# Nanobody variants against bacterial ribosomal protein uS8

The target is the bacterial small ribosomal subunit protein uS8.

Target sequence: MTDPIADFLTRIRNATTAQHRWVEIPASKLKARIALILKTKGYIKDFILVEDGKQGMLRLYLKYLSDGRLEFSQPHRGY

Starting nanobody, numbered sequentially along the chain: DVQLVESGGGLVQPGGSLRLSCAASGDVSRIWFMGWYRQAPGKQRELVATIIIGDVEEYADSVKGRFTISRDNAKNTVYLQMNSLRPEDTAVYYCNARATISRDTNKEYWGQGTLVTVSS

The two are predicted to dock like this:
């Protein structure tokens, strides 16, 4: 079984490698909880719900340090 | 637009309980995030408890086991039951909601706040 937290964090890391300003993932209860924790701990700028006629998409706005590194560089920093 | 009205704050002794209410009105059908933040004097506003995407509850570590968030969908009202209150729970408590206002645009709404004081 794949660890859903690690999978989610890996998707974020891959988006930062591509220097994207945000990442979208299908909305789910687990992912919304993780996104909230990431925002609360300061690892992402914000997240919103994007309507798609189904469960929706979570859009997470990525946060970069002044030197271009992702604020979120380690999977377990904020739990 | 959405309007949020908090109630239930007050003065309570340590170990006591309070129940806060936050009634939402207006364009409430698009709300997907509701919860409570608090701000003590000289500190930053912090998340206390929230209900997201229907019924996913999340709590700050400092209140787990003592506070319970719940929702009455028929009344568009969120409650915060606060038990075993401590002096460090003293703060202004704010209701917060987030709603979609278009396909990819959200708006955040705040209530005016309700003061909770935990003191002998």
């Amino acid at each position: 079984m794949t660890d859903p937290i690690a999978d989610f964090l890996t998707r974020i890391r891959n988006a930062t490698t591509a220097q994207h300003r945000w990442v979208e993932i299908p909305a789910s209860k687990l992912k919304a909880r993780i996104a909230l924790i990431l925002k609360t701990k300061g690892y992402i700028k914000d997240f919103i719900l994007v309507e798609d006629g189904k469960q929706g998409m979570l859009r997470l706005y990525l946060k970069y340090l002044s030197d271009g590194r992702l604020e979120f560089s380690q999977p377990h920093r904020g739990y | 637009d959405v309007q949020l009205v908090e109630s239930g704050g007050g003065l309570v002794q340590p170990g006591g309980s309070l129940r806060l209410s936050c009634a939402a009105s207006g364009d409430v059908s698009r709300i997907w995030f509701m919860g409570w933040y608090r701000q003590a004097p000289g500190k930053q506003r912090e998340l206390v408890a929230t209900i997201i995407i229907g019924d996913v509850e999340e709590y700050a570590d400092s209140v787990k086991g003592r506070f319970t968030i719940s929702r009455d969908n028929a009344k568009n009202t969120v409650y915060l039951q606060m038990n075993s209150l401590r002096p460090e729970d003293t703060a202004v408590y704010y209701c917060n909601a987030r709603a979609t206002i278009s396909r990819d645009t959200n708006k955040e709404y705040w209530g005016q706040g309700t003061l909770v004081t935990v003191s002998s």

All structures and binding outcomes here are computed predictions, not experimental measurements.

## Trial 1: Val56Thr/Glu58Leu/Arg98Thr/Glu108Phe

In the starting binder, the first parent, CDR2 residue Val56 lies against target Lys29 and Arg33, and Glu58 forms a salt bridge with target Arg33. In CDR3, Arg98 pairs with target Asp46 and hydrogen-bonds to the target Phe47 backbone, while Glu108 makes no lasting contact.

With these changes in place, the binder is predicted to fall far below the parent. No reliable pose emerges. Losing the charge pair and hydrogen bond of Arg98 is a plausible cause, though no change is isolated.

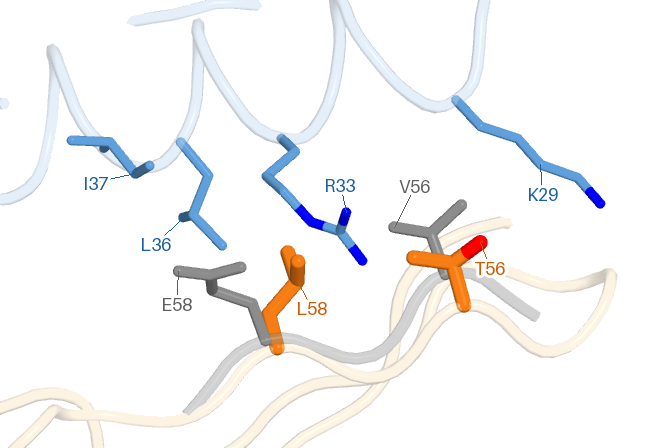
Glu58Leu/Val56Thr laid onto the parent's pose, with old side chains gray, new ones orange, and target Lys29, Arg33 and Leu36 blue. The close-ups each come from a single predicted structure, whose polar contacts are dashed; the description keeps to bonds found in a majority of the models.

## Trial 2: Val56Ser/Arg98Phe/Thr100Gly/Glu108Tyr

Binder Val56, Arg98 and Glu108 change again, along with Thr100, which touches target Leu49 and hydrogen-bonds to target Glu51.

This variant's modelled binding greatly underperforms the parent's. Its placement is uncertain, but phenylalanine cannot form a salt bridge with target Asp46, which may contribute.

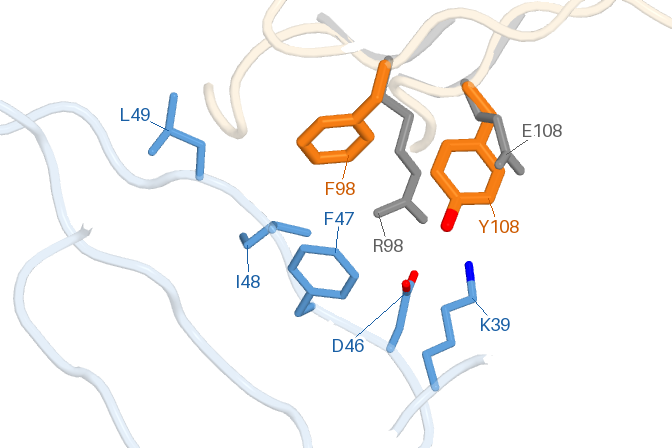
Arg98Phe/Glu108Tyr laid onto the parent's pose near target Lys39, Asp46 and Phe47.

## Trial 3: Phe33Ser/Glu57Lys/Asp104Tyr/Asn106Gln

Binder Phe33 in CDR1 touches target Leu36, and the Glu57 backbone hydrogen-bonds to target Arg33. In CDR3, Asp104 pairs with target Arg59, and Asn106 bonds to the target Leu49 backbone.

The variant is expected to bind about as strongly as the parent, which is retained. Tyr104 rests against target Val50 and Arg59, and Gln106 keeps the backbone bond, but Ser33 loses contact. New packing may offset the lost interactions.

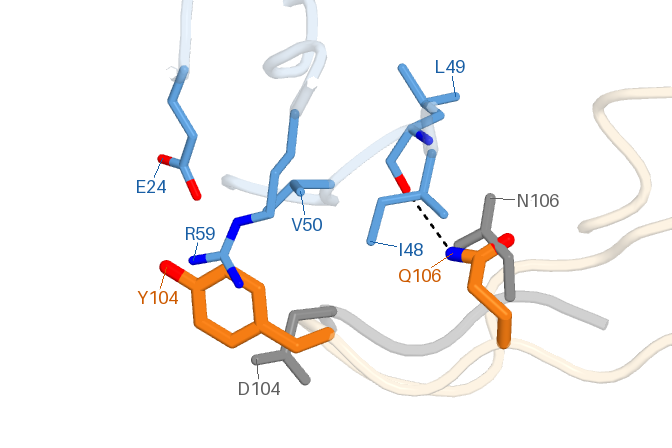
Asp104Tyr/Asn106Gln with target Ile48, Leu49, Val50 and Arg59.

## Trial 4: Ile52Met/Val56Trp

Both CDR2 residues face the target helix, Ile52 at its Ala32 and Val56 at its Lys29 and Arg33.

With Ile52Met/Val56Trp in place, the binder roughly matches the parent in the prediction and is not kept. Met52 also reaches target Leu36, while Trp56 meets the same partners as valine. The extra bulk seems tolerated without benefit.

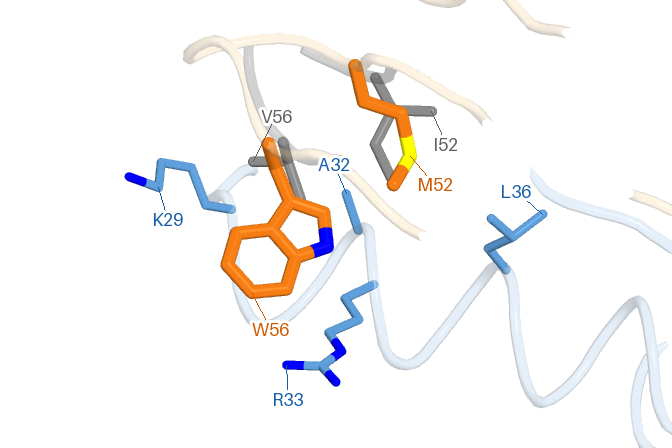
Ile52Met/Val56Trp with target Lys29, Ala32, Arg33 and Leu36.

## Trial 5: Ser102Asn/Arg103Tyr

In CDR3, Ser102 only grazes target Glu51, while Arg103 hydrogen-bonds to it backbone to backbone.

The variant's predicted binding parallels that of the parent, which stays. Tyr103 keeps the bond, presumably because it does not involve the side chain.

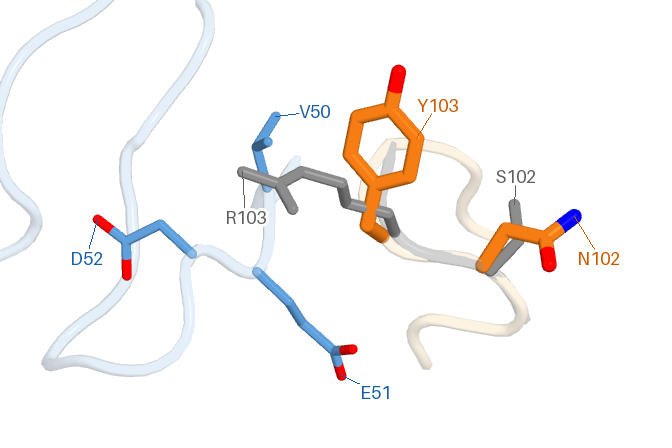
Arg103Tyr/Ser102Asn with target Val50, Glu51 and Asp52.

## Trial 6: Trp32Phe/Ile52Leu/Glu58Ser/Ser102Glu

Trp32 in CDR1 covers Phe47, Ile48 and Leu49 on a target strand. Binder Ile52 and Glu58 meet the helix, and Ser102 lies near target Glu51.

The variant is expected to bind far less strongly, and it has no dependable pose. A smaller ring may cover the hydrophobic strand poorly, and Glu102 may repel target Glu51.

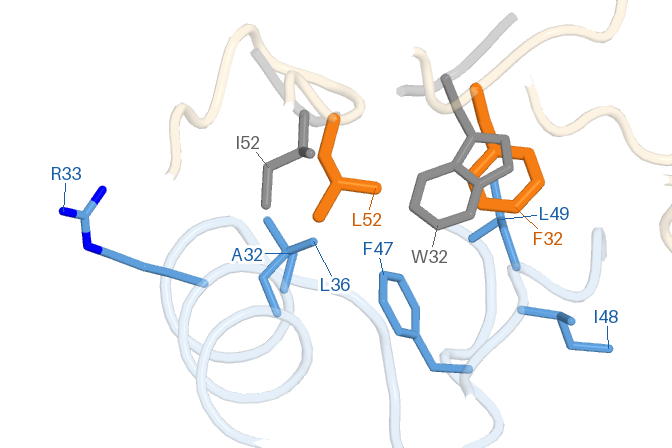
Trp32Phe/Ile52Leu with target Ala32, Leu36, Phe47, Ile48 and Leu49.

## Trial 7: Gly54Phe/Val56Ser

Gly54 in CDR2 has no stable contact, and Val56 lies against target Lys29 and Arg33.

With Gly54Phe/Val56Ser in place, the binder is predicted to outperform the parent and replaces it. Phe54 packs against target Ala27, Ser28, Lys29 and Gln55. Ser56 hydrogen-bonds to the target Lys29 backbone, although binder Asp55 loses its salt bridge to that lysine. The ring probably helps by covering loop surface that glycine cannot reach, but serine may also contribute.

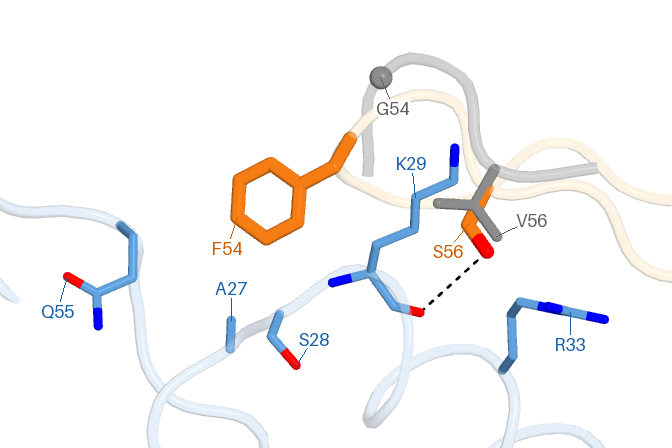
Val56Ser/Gly54Phe with target Ala27, Ser28, Lys29, Arg33 and Gln55.

## Trial 8: Phe33Ser/Ile52Val/Glu57Lys/Asp104Tyr

In the new parent, Ile52 touches target Ala32 and Arg33. Binder Phe33 and Glu57 also contact the helix, and Asp104 pairs with target Arg59.

The variant's computed binding underperforms the parent's. Val52 touches target Leu36 instead, Ser33 disengages, and binder Arg30 loses its salt bridge to target Glu51. The other three changes appear in the neutral trial 3, so suspicion falls on the shorter valine, though the backgrounds differ.

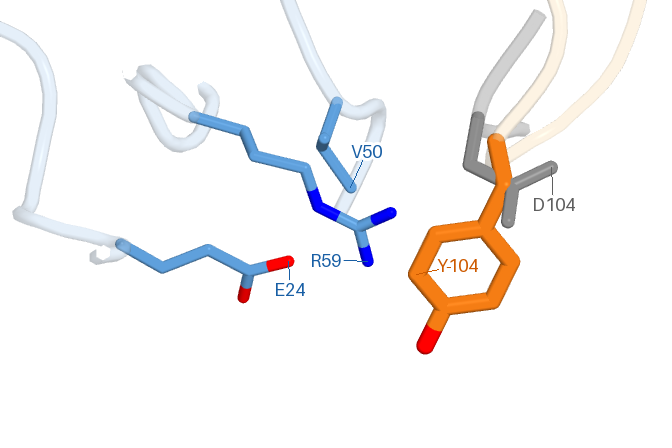
Asp104Tyr with target Glu24, Val50 and Arg59.

## Trial 9: Met34Ser/Ser56Val/Glu58Gly/Asp104Tyr

Met34 in CDR1 has no lasting contact, and Ser56 bonds to the target Lys29 backbone. Binder Glu58 and Asp104 pair with target Arg33 and Arg59, respectively.

The variant is expected to bind more strongly and becomes the parent. The restored Val56 packs against target Lys29, Ala32 and Arg33, Tyr104 lies on target Val50 and Arg59, and Ile52 reaches target Phe47. Both salt bridges disappear, suggesting that nonpolar packing can stand in for them.

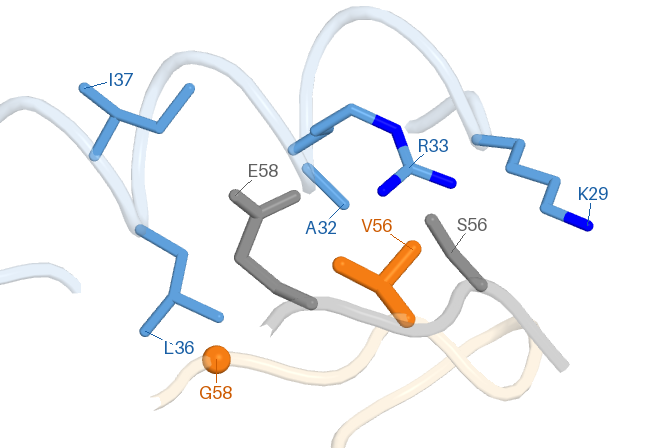
Ser56Val/Glu58Gly with target Lys29, Ala32, Arg33 and Leu36.

## Trial 10: Phe54Met/Arg103His

Binder Phe54 covers target Ala27, Ser28 and Lys29, and Arg103 makes the backbone bond with target Glu51.

With Phe54Met/Arg103His in place, the binder is predicted to underperform the parent. His103 keeps the bond, but Met54 misses target Ala27, and binder Ile53 leaves target Leu49. Loss of the flat aromatic ring is the likelier cause.

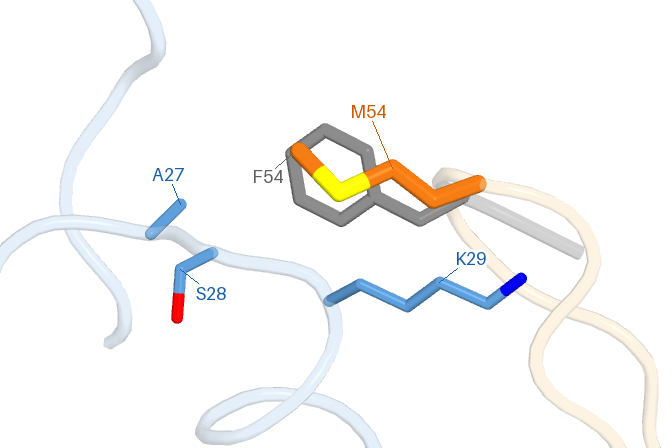
Phe54Met with target Ala27, Ser28 and Lys29, the parent laid onto the new pose.

## Trial 11: Phe54Ile/Val56Phe/Arg98Glu/Tyr104Ile

Binder Phe54 and Val56 both touch target Lys29, Arg98 pairs with target Asp46, and Tyr104 covers target Val50 and Arg59.

The variant's modelled binding falls far short of the parent's, without a settled pose. Glu98 would put negative charge near target Asp46, and losing the rings at 54 and 104 may add to the cost.

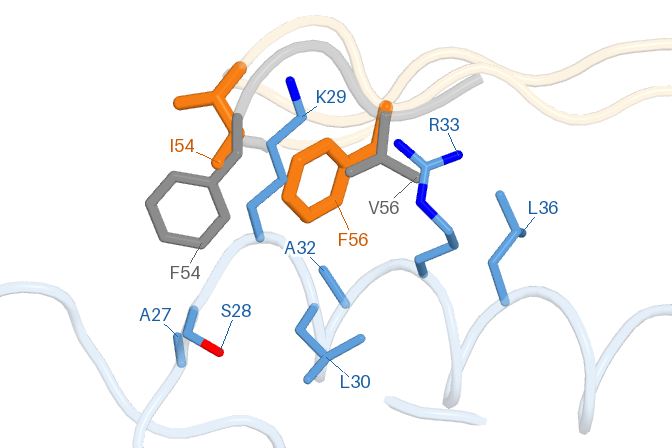
Val56Phe/Phe54Ile laid onto the parent's pose near target Ala27, Lys29, Ala32 and Arg33.

## Trial 12: Ile52Arg/Val56Ile

Binder Ile52 sits against target Ala32, Leu36 and Phe47, with Val56 nearby on the helix.

The Ile52Arg/Val56Ile variant is expected to bind far less strongly and cannot be placed reliably. Since Val56Ile is conservative, the likelier cause is a long, charged arginine entering a hydrophobic patch.

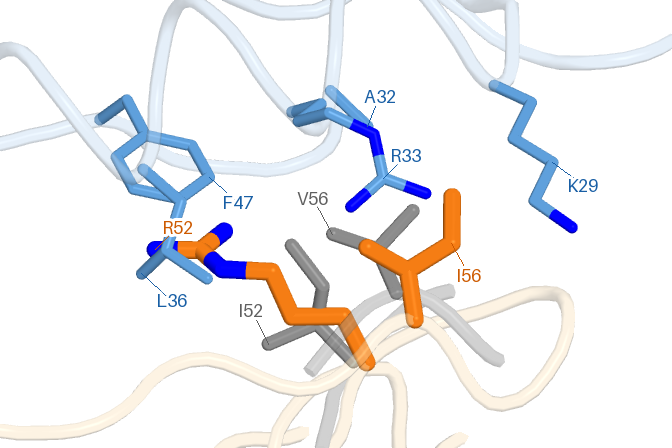
Ile52Arg/Val56Ile laid onto the parent's pose near target Ala32, Leu36 and Phe47.

## Trial 13: Ile53Pro/Glu57Asp/Gly58Tyr/Asn106Gly

Binder Ile53 touches target Leu49, and Glu57 and Gly58 graze the helix. Asn106 contacts target Ile48 and the target Leu49 backbone.

With these changes in place, the binder is predicted to underperform the parent by a wide margin. No clear pose is available to explain this, but proline may distort CDR2, and Gly106 lacks the amide that bonds to the strand.

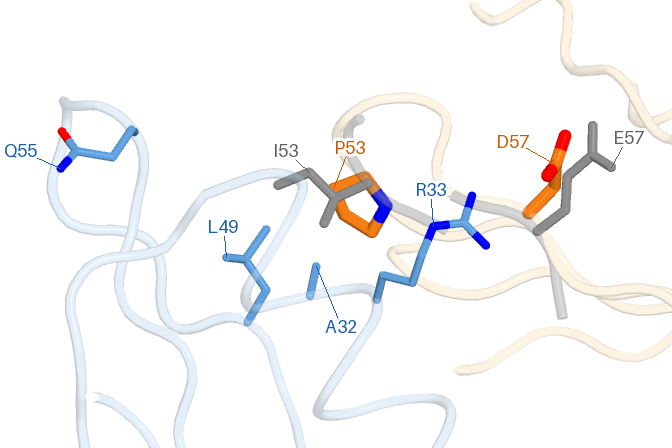
Ile53Pro/Glu57Asp with target Ala32, Arg33 and Leu49.

## Trial 14: Arg30Tyr/Ile52Leu/Arg98Val/Asn106Ser

Binder Arg30 and Arg98 pair with target Glu51 and Asp46, respectively. Ile52 occupies the hydrophobic patch, and Asn106 bonds to the strand.

The variant's computed binding is far weaker than the parent's, and its pose is unresolved. The result fits a need for positive charge at 98, although the other changes may share responsibility.

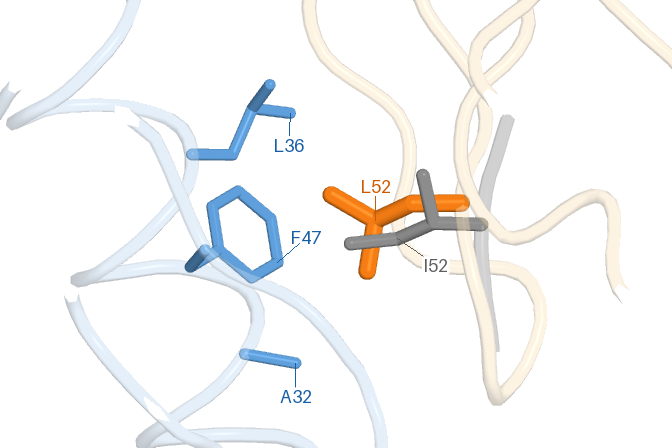
Ile52Leu with target Ala32, Leu36 and Phe47.

## Trial 15: Phe33Ser/Ser102Lys/Asn106Gln/Lys107Glu

In this parent, Phe33 and Lys107 make no stable contact, Ser102 grazes target Glu51, and Asn106 engages target Ile48 and Leu49.

The variant is expected to bind more strongly and is carried forward. Gln106 preserves the asparagine's contacts, while the other three new residues have no steady partner. Binder Thr100 gives up its packing and shifts its hydrogen bond from target Glu51 to the target Leu49 backbone. These contacts do not clearly explain the gain.

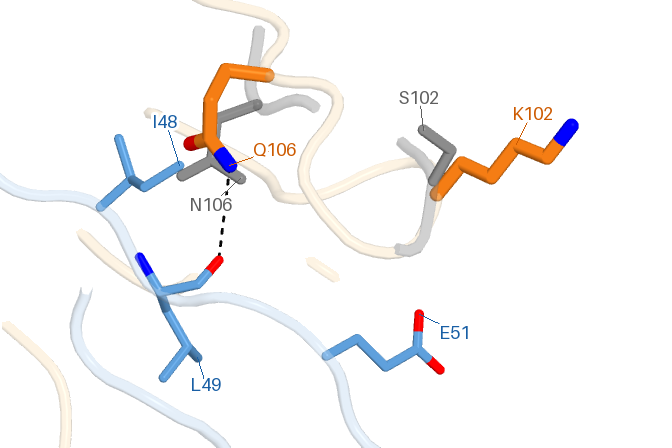
Asn106Gln/Ser102Lys with target Ile48, Leu49 and Glu51.

## Trial 16: Glu57Ile/Arg98Lys/Lys102Asn/Gln106Thr

Binder Glu57 grazes target Leu36, and Lys102 has no regular partner. Arg98 and Gln106 hydrogen-bond to the target backbone at Phe47 and Leu49, respectively.

With these changes in place, the binder is predicted to underperform the parent. Lys98 keeps the salt bridge to target Asp46 and Thr106 still touches target Ile48, but both backbone bonds vanish, which probably accounts for the decline.

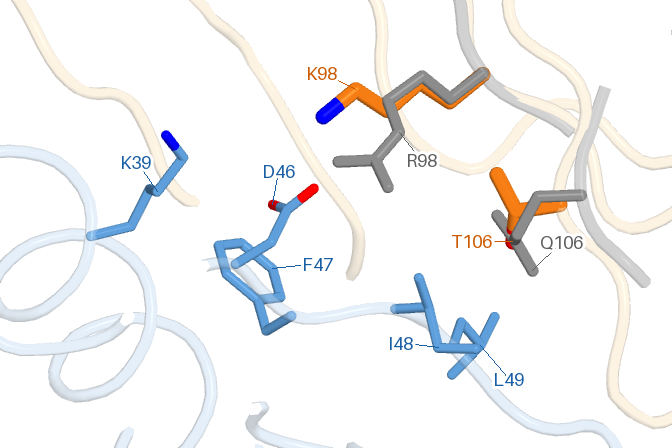
Arg98Lys/Gln106Thr with target Asp46, Phe47, Ile48 and Leu49.

## Final design

The best design comes from trial 15 and differs from the start by Phe33Ser/Met34Ser/Gly54Phe/Glu58Gly/Ser102Lys/Asp104Tyr/Asn106Gln/Lys107Glu. Its predicted binding is far better than the starting binder's, and its interface is modelled with moderate confidence.

Final sequence: DVQLVESGGGLVQPGGSLRLSCAASGDVSRIWSSGWYRQAPGKQRELVATIIIFDVEGYADSVKGRFTISRDNAKNTVYLQMNSLRPEDTAVYYCNARATIKRYTQEEYWGQGTLVTVSS

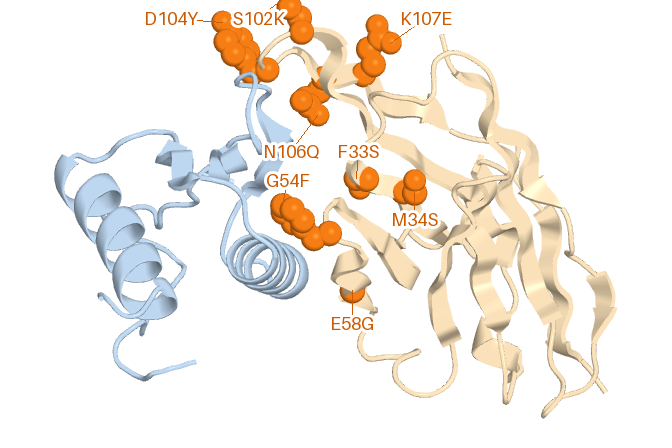
The final complex, with the target pale blue, the binder pale orange, and side chains that differ from the start as orange spheres.

## What the predictions favor

Every trial combines changes, so preferences at single positions are inferences. Along the target strand from Asp46 to Glu51, the predictions favor binder Trp32 for hydrophobic cover, Arg98 for both a salt bridge and a backbone hydrogen bond, and an amide side chain at 106. Binder Thr100 and the backbone of 103 add hydrogen bonds, and tyrosine at 104 suits target Val50 and Arg59.

Against the target helix and the loop before it, they favor a hydrophobic CDR2, with isoleucine at 52 and 53 and an aromatic ring at 54. Position 56 takes valine but appears permissive, and the salt bridges from binder positions 58 and 104 seem dispensable.

The predictions argue against replacing binder Arg98, shrinking Trp32, placing a charged or shorter side chain at 52, introducing proline at 53, or removing the ring at 54 or the amide at 106.